Side-chain recognition between a nanobody and a DUF2249 protein

The target was a DUF2249 domain-containing protein from Mycobacteriaceae.

Target sequence: MFMTLFDDPHAIDDTDEFDVRQIPKSQRHPMIFARFDALAAGESFVLVNSHDPIHLREEFARDRPGAYEWRYLEGSQSDRLWRIRIVRITEGDLLGLL

Starting nanobody, numbered sequentially along the chain: EVQLVESGGGLVQPGGSLRLSCTASGMILKIADMGWYRQAPGNQRELAATITSSGAKIYADSVKGRFTISRDKNTVYLQMNSLKPEDTAVYYCHLYALVAGVPTRDYWGQGTQVTVSS

Predicted structure:
């Protein structure tokens, strides 16, 4: 009975990953912000990058203050792999978040 | 359900042109980006061109100046000029969107073959 509620015990890792390593560096930030801006409140995606995206983080702090959470999931300069969960927090959609 | 309907692929000579189109249907509330990725045999799928909700057009370096992306509501077009053998690939329509009742995610078309042969 309860197994039917979880018929996929290996949930497809249908990743919410957005791998920008294939995107030209000068064009990554506009695409990342477009994806963030399309998220519903509480939604997130995982940014996959070859380096710590410090300048992107600074842009989020400047341009979307109070609208996001930034969570490092994985970060290694030697492996050239950085995974960051970026969560949309809805300003103005929730009482008390102005 | 989101459906992506692609058309416009085919066989062309080097220097030729093709125009791809893709129409998204479904209960789409917001589109972040919509465009085309491509995959050649033995390679990973890569961005060819996409257009964001703000109208920003993003191109892979290998196609810049030869490909032009445009969008009319839920339809995206890719004009491919000066085609090279290196452009041979399956071109997948791609959409990142918020759909009613579904977490925001990527959607992929079935792919259309573009072959540029000398």
């Amino acid at each position: 009975m309860f197994m039917t509620l979880f018929d996929d015990p290996h949930a497809i890792d249908d990743t919410d990953e957005f791998d920008v390593r294939q995107i030209p560096k000068s064009q990554r930030h506009p695409m990342i912000f477009a994806r963030f801006d399309a998220l519903a409140a509480g939604e997130s995606f995982v940014l996959v990058n070859s380096h710590d995206p410090i300048h992107l983080r600074e842009e989020f702090a400047r341009d979307r203050p109070g609208a996001y959470e930034w969570r490092y999931l994985e970060g290694s300069q030697s492996d050239r792999l950085w995974r960051i969960r970026i969560v949309r927090i809805t300003e103005g959609d929730l009482l008390g978040l102005l | 359900e989101v459906q992506l309907v692609e058309s416009g692929g085919g066989l062309v000579q080097p220097g030729g042109s093709l125009r791809l189109s893709c129409t998204a249907s479904g209960m789409i509330l917001k589109i972040a980006d919509m465009g085309w990725y491509r995959q050649a045999p033995g390679n990973q799928r890569e961005l060819a061109a996409t257009i964001t909700s703000s109208g920003a057009k993003i191109y892979a370096d290998s196609v810049k100046g030869r490909f032009t992306i445009s969008r009319d509501k839920n339809t995206v077009y890719l004009q491919m000029n000066s085609l090279k053998p290196e452009d041979t690939a399956v071109y997948y329509c791609h959409l990142y969107a918020l759909v009613a009742g579904v977490p925001t995610r990527d959607y992929w078309g079935q792919g259309t073959q573009v072959t540029v042969s000398s």

All structures and binding effects described here were computed rather than measured, and they may be mistaken.

The first mutation was A32S, and its predicted effect was a far looser hold on the target. Ala32, in the binder's CDR1, had packed against the target's helical Arg35. The mutant could not be placed on the target with confidence, so its contacts were unknown. Serine adds only a hydroxyl, but that group is costly to bury without a hydrogen-bond partner, which may have been the difficulty.

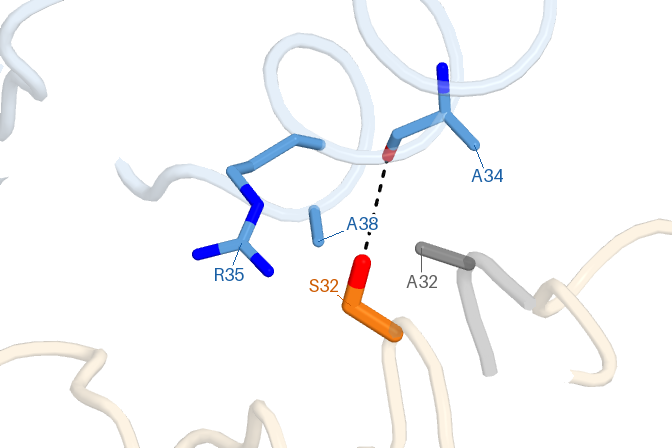
A32S beside target Ala34, Arg35 and Ala38, with the old side chain in gray, the new one in orange and the target's residues in blue. Each close-up shows one of several predicted models, with close polar atoms joined by dashes; the description keeps to bonds found in a majority of the models.

The expectation for D106Y, also made in the starting design, was much weaker binding. Asp106 in CDR3 had formed a salt bridge with the target's Arg35, and no reliable binding position emerged with tyrosine in its place. A neutral, bulky ring cannot pair with arginine as a carboxylate does, so the lost charge was a likely cause, perhaps together with crowding.

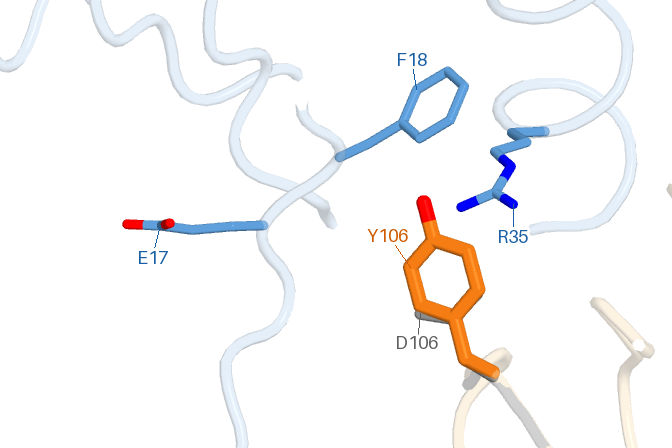
D106Y laid onto the earlier design's pose, with target Glu17, Phe18 and Arg35.

Under Y96I, the predicted interface became far weaker. Tyr96, another CDR3 residue, had packed against the same target arginine, and the mutant's placement was again uncertain. An aromatic ring offers a broad, flat face to an arginine side chain. Isoleucine is hydrophobic too, but its shorter, branched shape probably could not supply that surface.

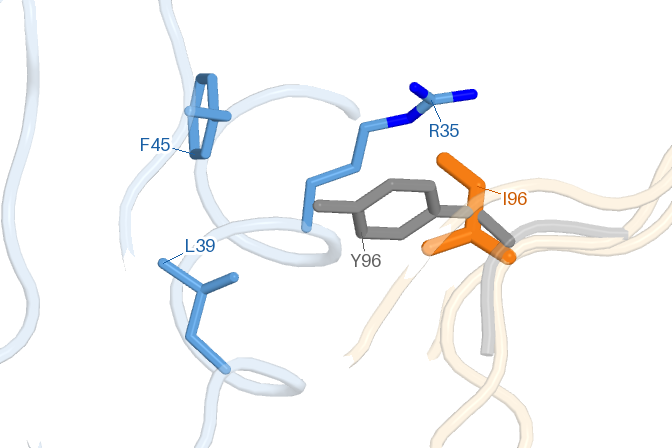
Y96I laid onto the earlier design's pose, with target Arg35, Leu39 and Phe45.

D33E gave a better binder in the prediction. Asp33 in CDR1 had made a salt bridge with the target's Arg35, and Glu33 kept it, although the binder's neighbouring Ala32 no longer packed against that arginine. Glutamate carries the same charge on a side chain one methylene longer, and the extra reach may have allowed a more comfortable pairing. This mutant became the best design so far.

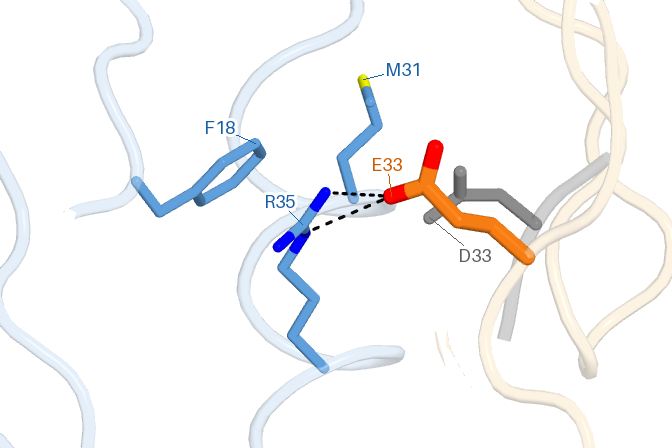
D33E with target Phe18, Met31 and Arg35.

The binder was next changed by S53F, and what followed was a large impairment of predicted binding. Ser53 in CDR2 had only grazed the target's Ala34, and the phenylalanine mutant found no dependable position on the target. A light contact does not necessarily mean spare room, and the ring may have been too large to fit beside the helix.

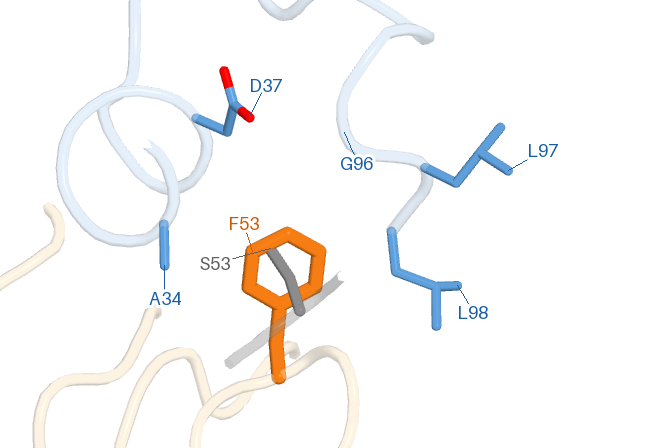
S53F with target Ala34, Asp37, Gly96, Leu97 and Leu98.

Once T52I was introduced, the modelled interaction strengthened greatly. Thr52 in CDR2 had packed against the target's Met31 and Ala34. Ile52 retained both and also reached Pro30, while the binder's Thr50 lost its packing on Met31. These target residues form a nonpolar patch on a helix. Isoleucine keeps the branching of threonine but replaces its hydroxyl with a larger hydrocarbon group, which probably covered the patch better. The best design so far now carried D33E+T52I.

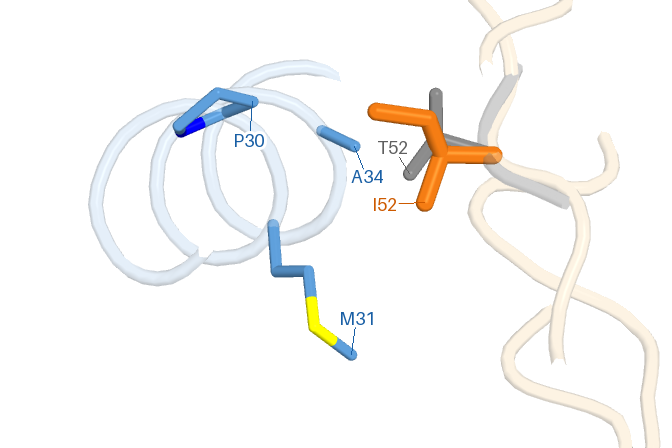
T52I with target Pro30, Met31 and Ala34.

The next change was Y59W, and the predicted hold was neither appreciably tighter nor looser. Tyr59 in CDR2 made only glancing contact with Pro24 in a target loop, and tryptophan did the same. The larger ring found nothing further to pack against, and it was not carried forward.

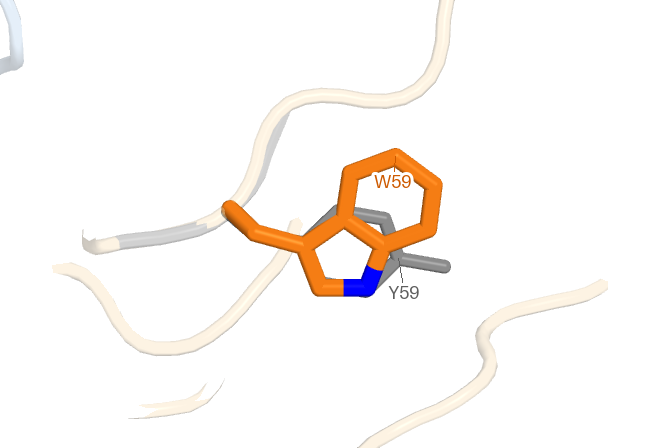
Y59W, with no target residue close enough to be drawn.

L98R was expected to strengthen binding. Leu98 in CDR3 had just brushed the target's Ala38, whereas Arg98 packed against Ala40 and formed a salt bridge with Glu91, both in target loops. Arginine combines a long hydrocarbon stem with a charged tip, so it could plausibly use both a small nonpolar surface and an acid beyond the reach of leucine. The mutation was kept, making D33E+T52I+L98R the best design so far.

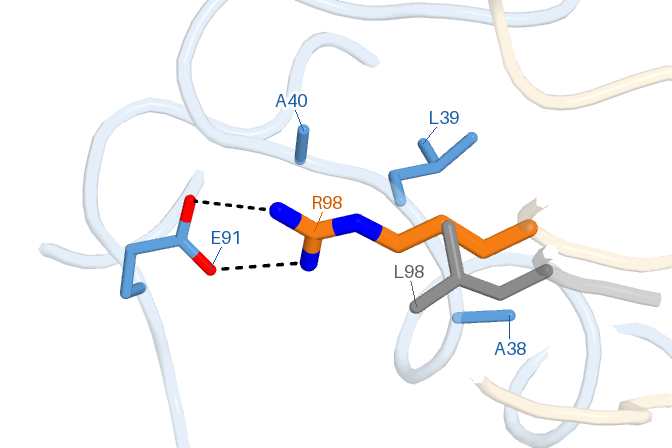
L98R with target Ala38, Leu39, Ala40 and Glu91.

Under S54T, the computed interface stayed about as strong as before. Neither serine nor threonine at this CDR2 position made a lasting contact with the target, and Ser54 was retained. The mutant did lack the salt bridge between the binder's Arg98 and the target's Glu91. Its disappearance at no evident cost suggested that this bridge was not the whole benefit of Arg98.

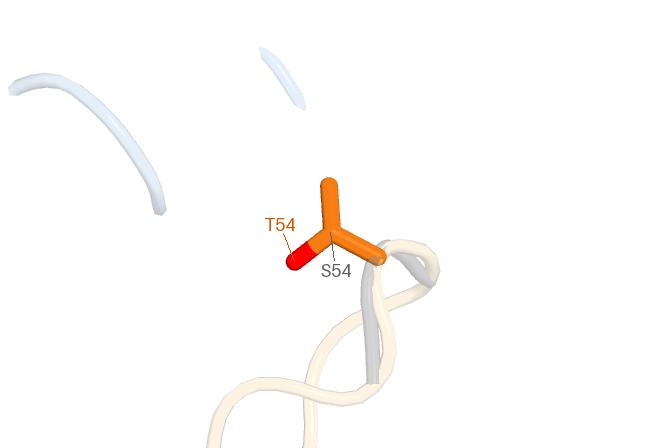
S54T with the old binder laid onto the new pose and no target residue close enough to be drawn.

A32I made a far worse binder, by prediction. In the best design so far, Ala32 lay lightly against the target's Ala34, Arg35 and Ala38. Isoleucine packed more fully on the two alanines, but other contacts gave way. The binder's Lys30 lost its hydrogen bond to the backbone of target Asp37 and its packing on Ala38, and Arg98 came off target Ala40. The added bulk probably held the surrounding loops away from the target. Taken with the serine mutant, this suggested that position 32 needed to be both small and nonpolar.

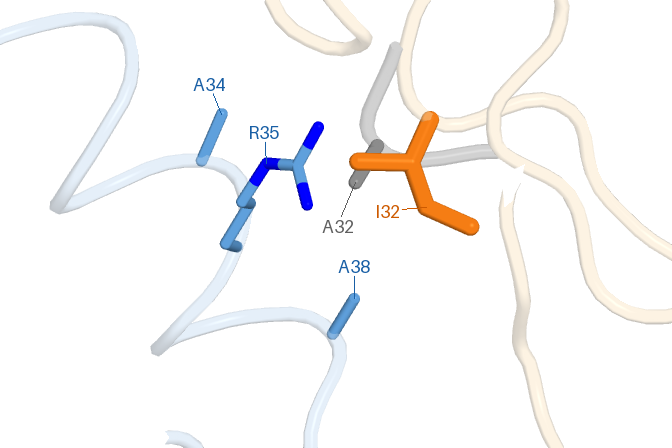
A32I with target Ala34, Arg35 and Ala38.

When the binder was changed by I58E, predicted binding was severely impaired. Ile58 in CDR2 had packed against the target's Gln27 and Met31, and glutamate kept only the contact with Gln27. The binder's Ile52 also lost its packing on Ala34. New contacts, from binder Leu47 to target Ile23 and from binder Thr50 to Met31, did not compensate. A carboxylate is a poor partner for methionine, and it probably disrupted the hydrophobic cover that the two isoleucines had provided together.

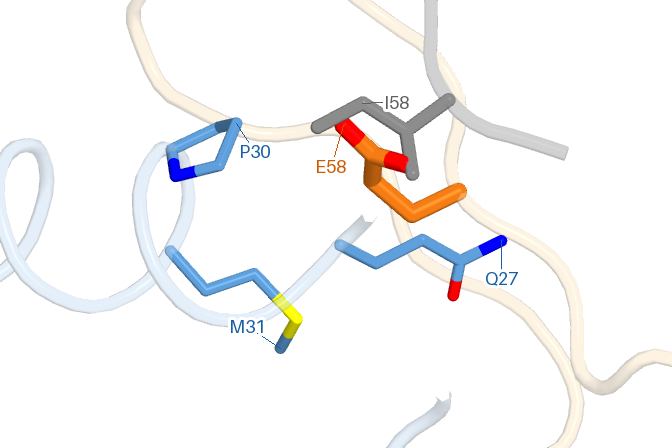
I58E with target Gln27, Pro30 and Met31.

Once Y96L was introduced, the modelled interaction weakened sharply. Leucine still packed against the target's Arg35, as tyrosine had, but the binder shifted on the target and its Glu33 lost the salt bridge to that arginine. Merely touching Arg35 was therefore not enough. The tyrosine may also have helped hold the arginine where the binder's acidic residues could meet it.

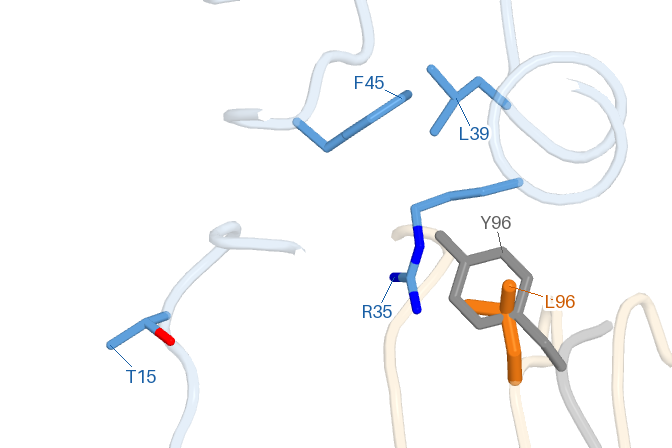
Y96L with target Thr15, Arg35, Leu39 and Phe45.

With the change Y59F, the predicted grip on the target remained about the same. Phenylalanine skimmed the target's Pro24, as tyrosine had, and came lightly against Gln27. Neither removing the hydroxyl nor, earlier, enlarging the ring had mattered much, as would be expected at the margin of an interface. Tyr59 stayed in place.

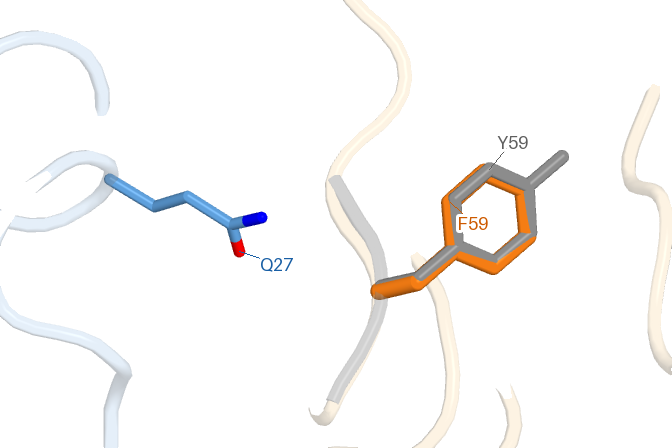
Y59F with the old binder laid onto the new pose, showing target Gln27.

The forecast for Y96Q was much weaker binding. Where Tyr96 had rested against the target's Arg35, glutamine left the complex without a trustworthy arrangement. It can form hydrogen bonds, as tyrosine can, but it has no ring. Polarity alone thus seemed no better a substitute than the hydrophobicity of isoleucine or leucine.

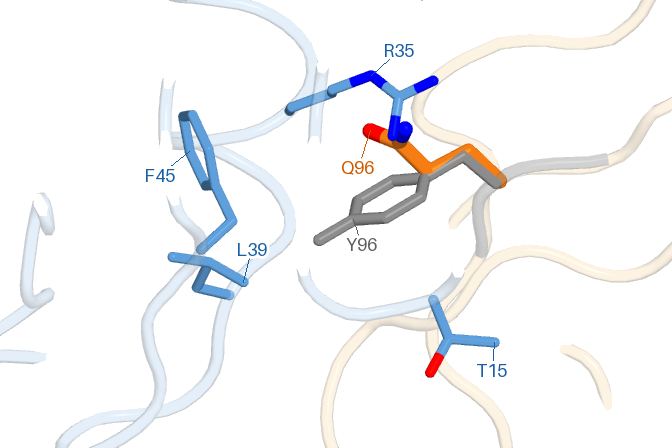
Y96Q laid onto the earlier design's pose, with target Thr15, Arg35, Leu39 and Phe45.

Under P103L, the predicted interface became neither clearly stronger nor weaker. Pro103 in CDR3 had made marginal contact with Glu43 on a target strand. Leucine packed against that residue, but the binder's adjacent Thr104 lost its packing on target Ala38. The gain and the loss may have cancelled, and the mutation was not adopted.

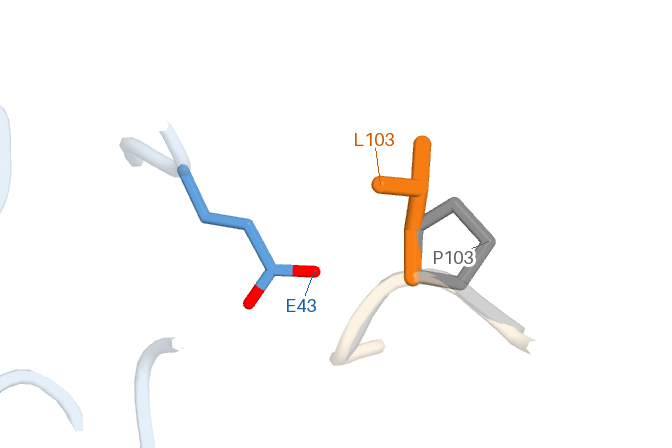
P103L with the old binder laid onto the new pose, showing target Glu43.

Y96G yielded a far worse predicted binder. Without the tyrosine side chain, position 96 scarcely met the target's Arg35. The binder's Arg98 lost its salt bridge with Glu91 and its Thr104 came off Ala38. In exchange, binder Thr50 packed on target Met31 and Arg98 formed a hydrogen bond to the backbone of Ala38, but these contacts did not make up the loss. As with the other replacements for Tyr96, the simplest inference was that the ring against Arg35 had been needed.

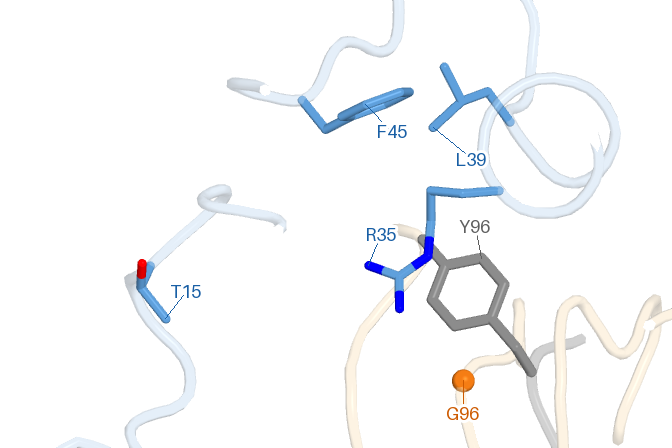
Y96G with target Thr15, Arg35, Leu39 and Phe45.

The best design overall was D33E+T52I+L98R. It was predicted to bind far better than the starting nanobody, and its interface was modelled with confidence.

Final sequence: EVQLVESGGGLVQPGGSLRLSCTASGMILKIAEMGWYRQAPGNQRELAATIISSGAKIYADSVKGRFTISRDKNTVYLQMNSLKPEDTAVYYCHLYARVAGVPTRDYWGQGTQVTVSS

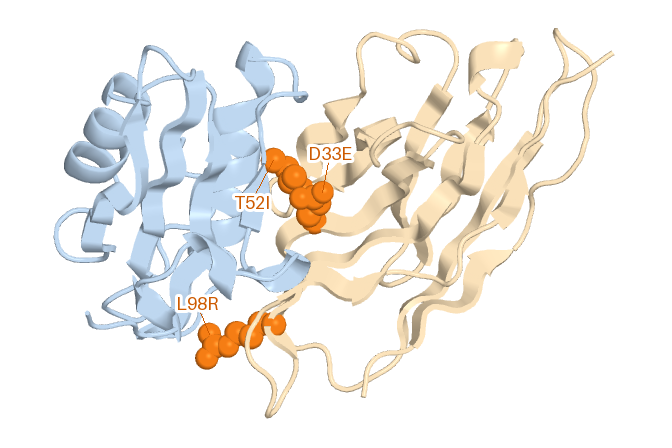
The whole final complex, with the target in pale blue, the binder in pale orange and the side chains that differ from the start as orange spheres.

The predictions favored a binder that surrounded the target's Arg35 with two acids and an aromatic ring: glutamate in preference to aspartate at position 33, aspartate at 106 and tyrosine at 96. They also favored branched hydrophobic side chains over the helical surface around target Met31, with Ile52 covering Pro30, Met31 and Ala34, and Ile58 covering Gln27 and Met31. Position 98 was better served by a long, positively charged arginine, reaching target Ala40 and Glu91, than by leucine. The binder's Lys30, Gln44 and Thr104 added hydrogen bonds to the target's Asp37 backbone, Gln22 and Glu43 respectively, although these positions were never varied.

The changes to avoid, on the same predictions, were a hydroxyl or extra bulk in place of the binder's Ala32, a large ring at 53, a negative charge at 58, a nonaromatic residue at 96 and the exchange of the acid at 106 for tyrosine. Positions 54, 59 and 103 tolerated the substitutions tried but gained nothing clear from them. Larger side chains were favored only where they reached a complementary surface or charge and left the main contacts around the target's Arg35 and Met31 intact.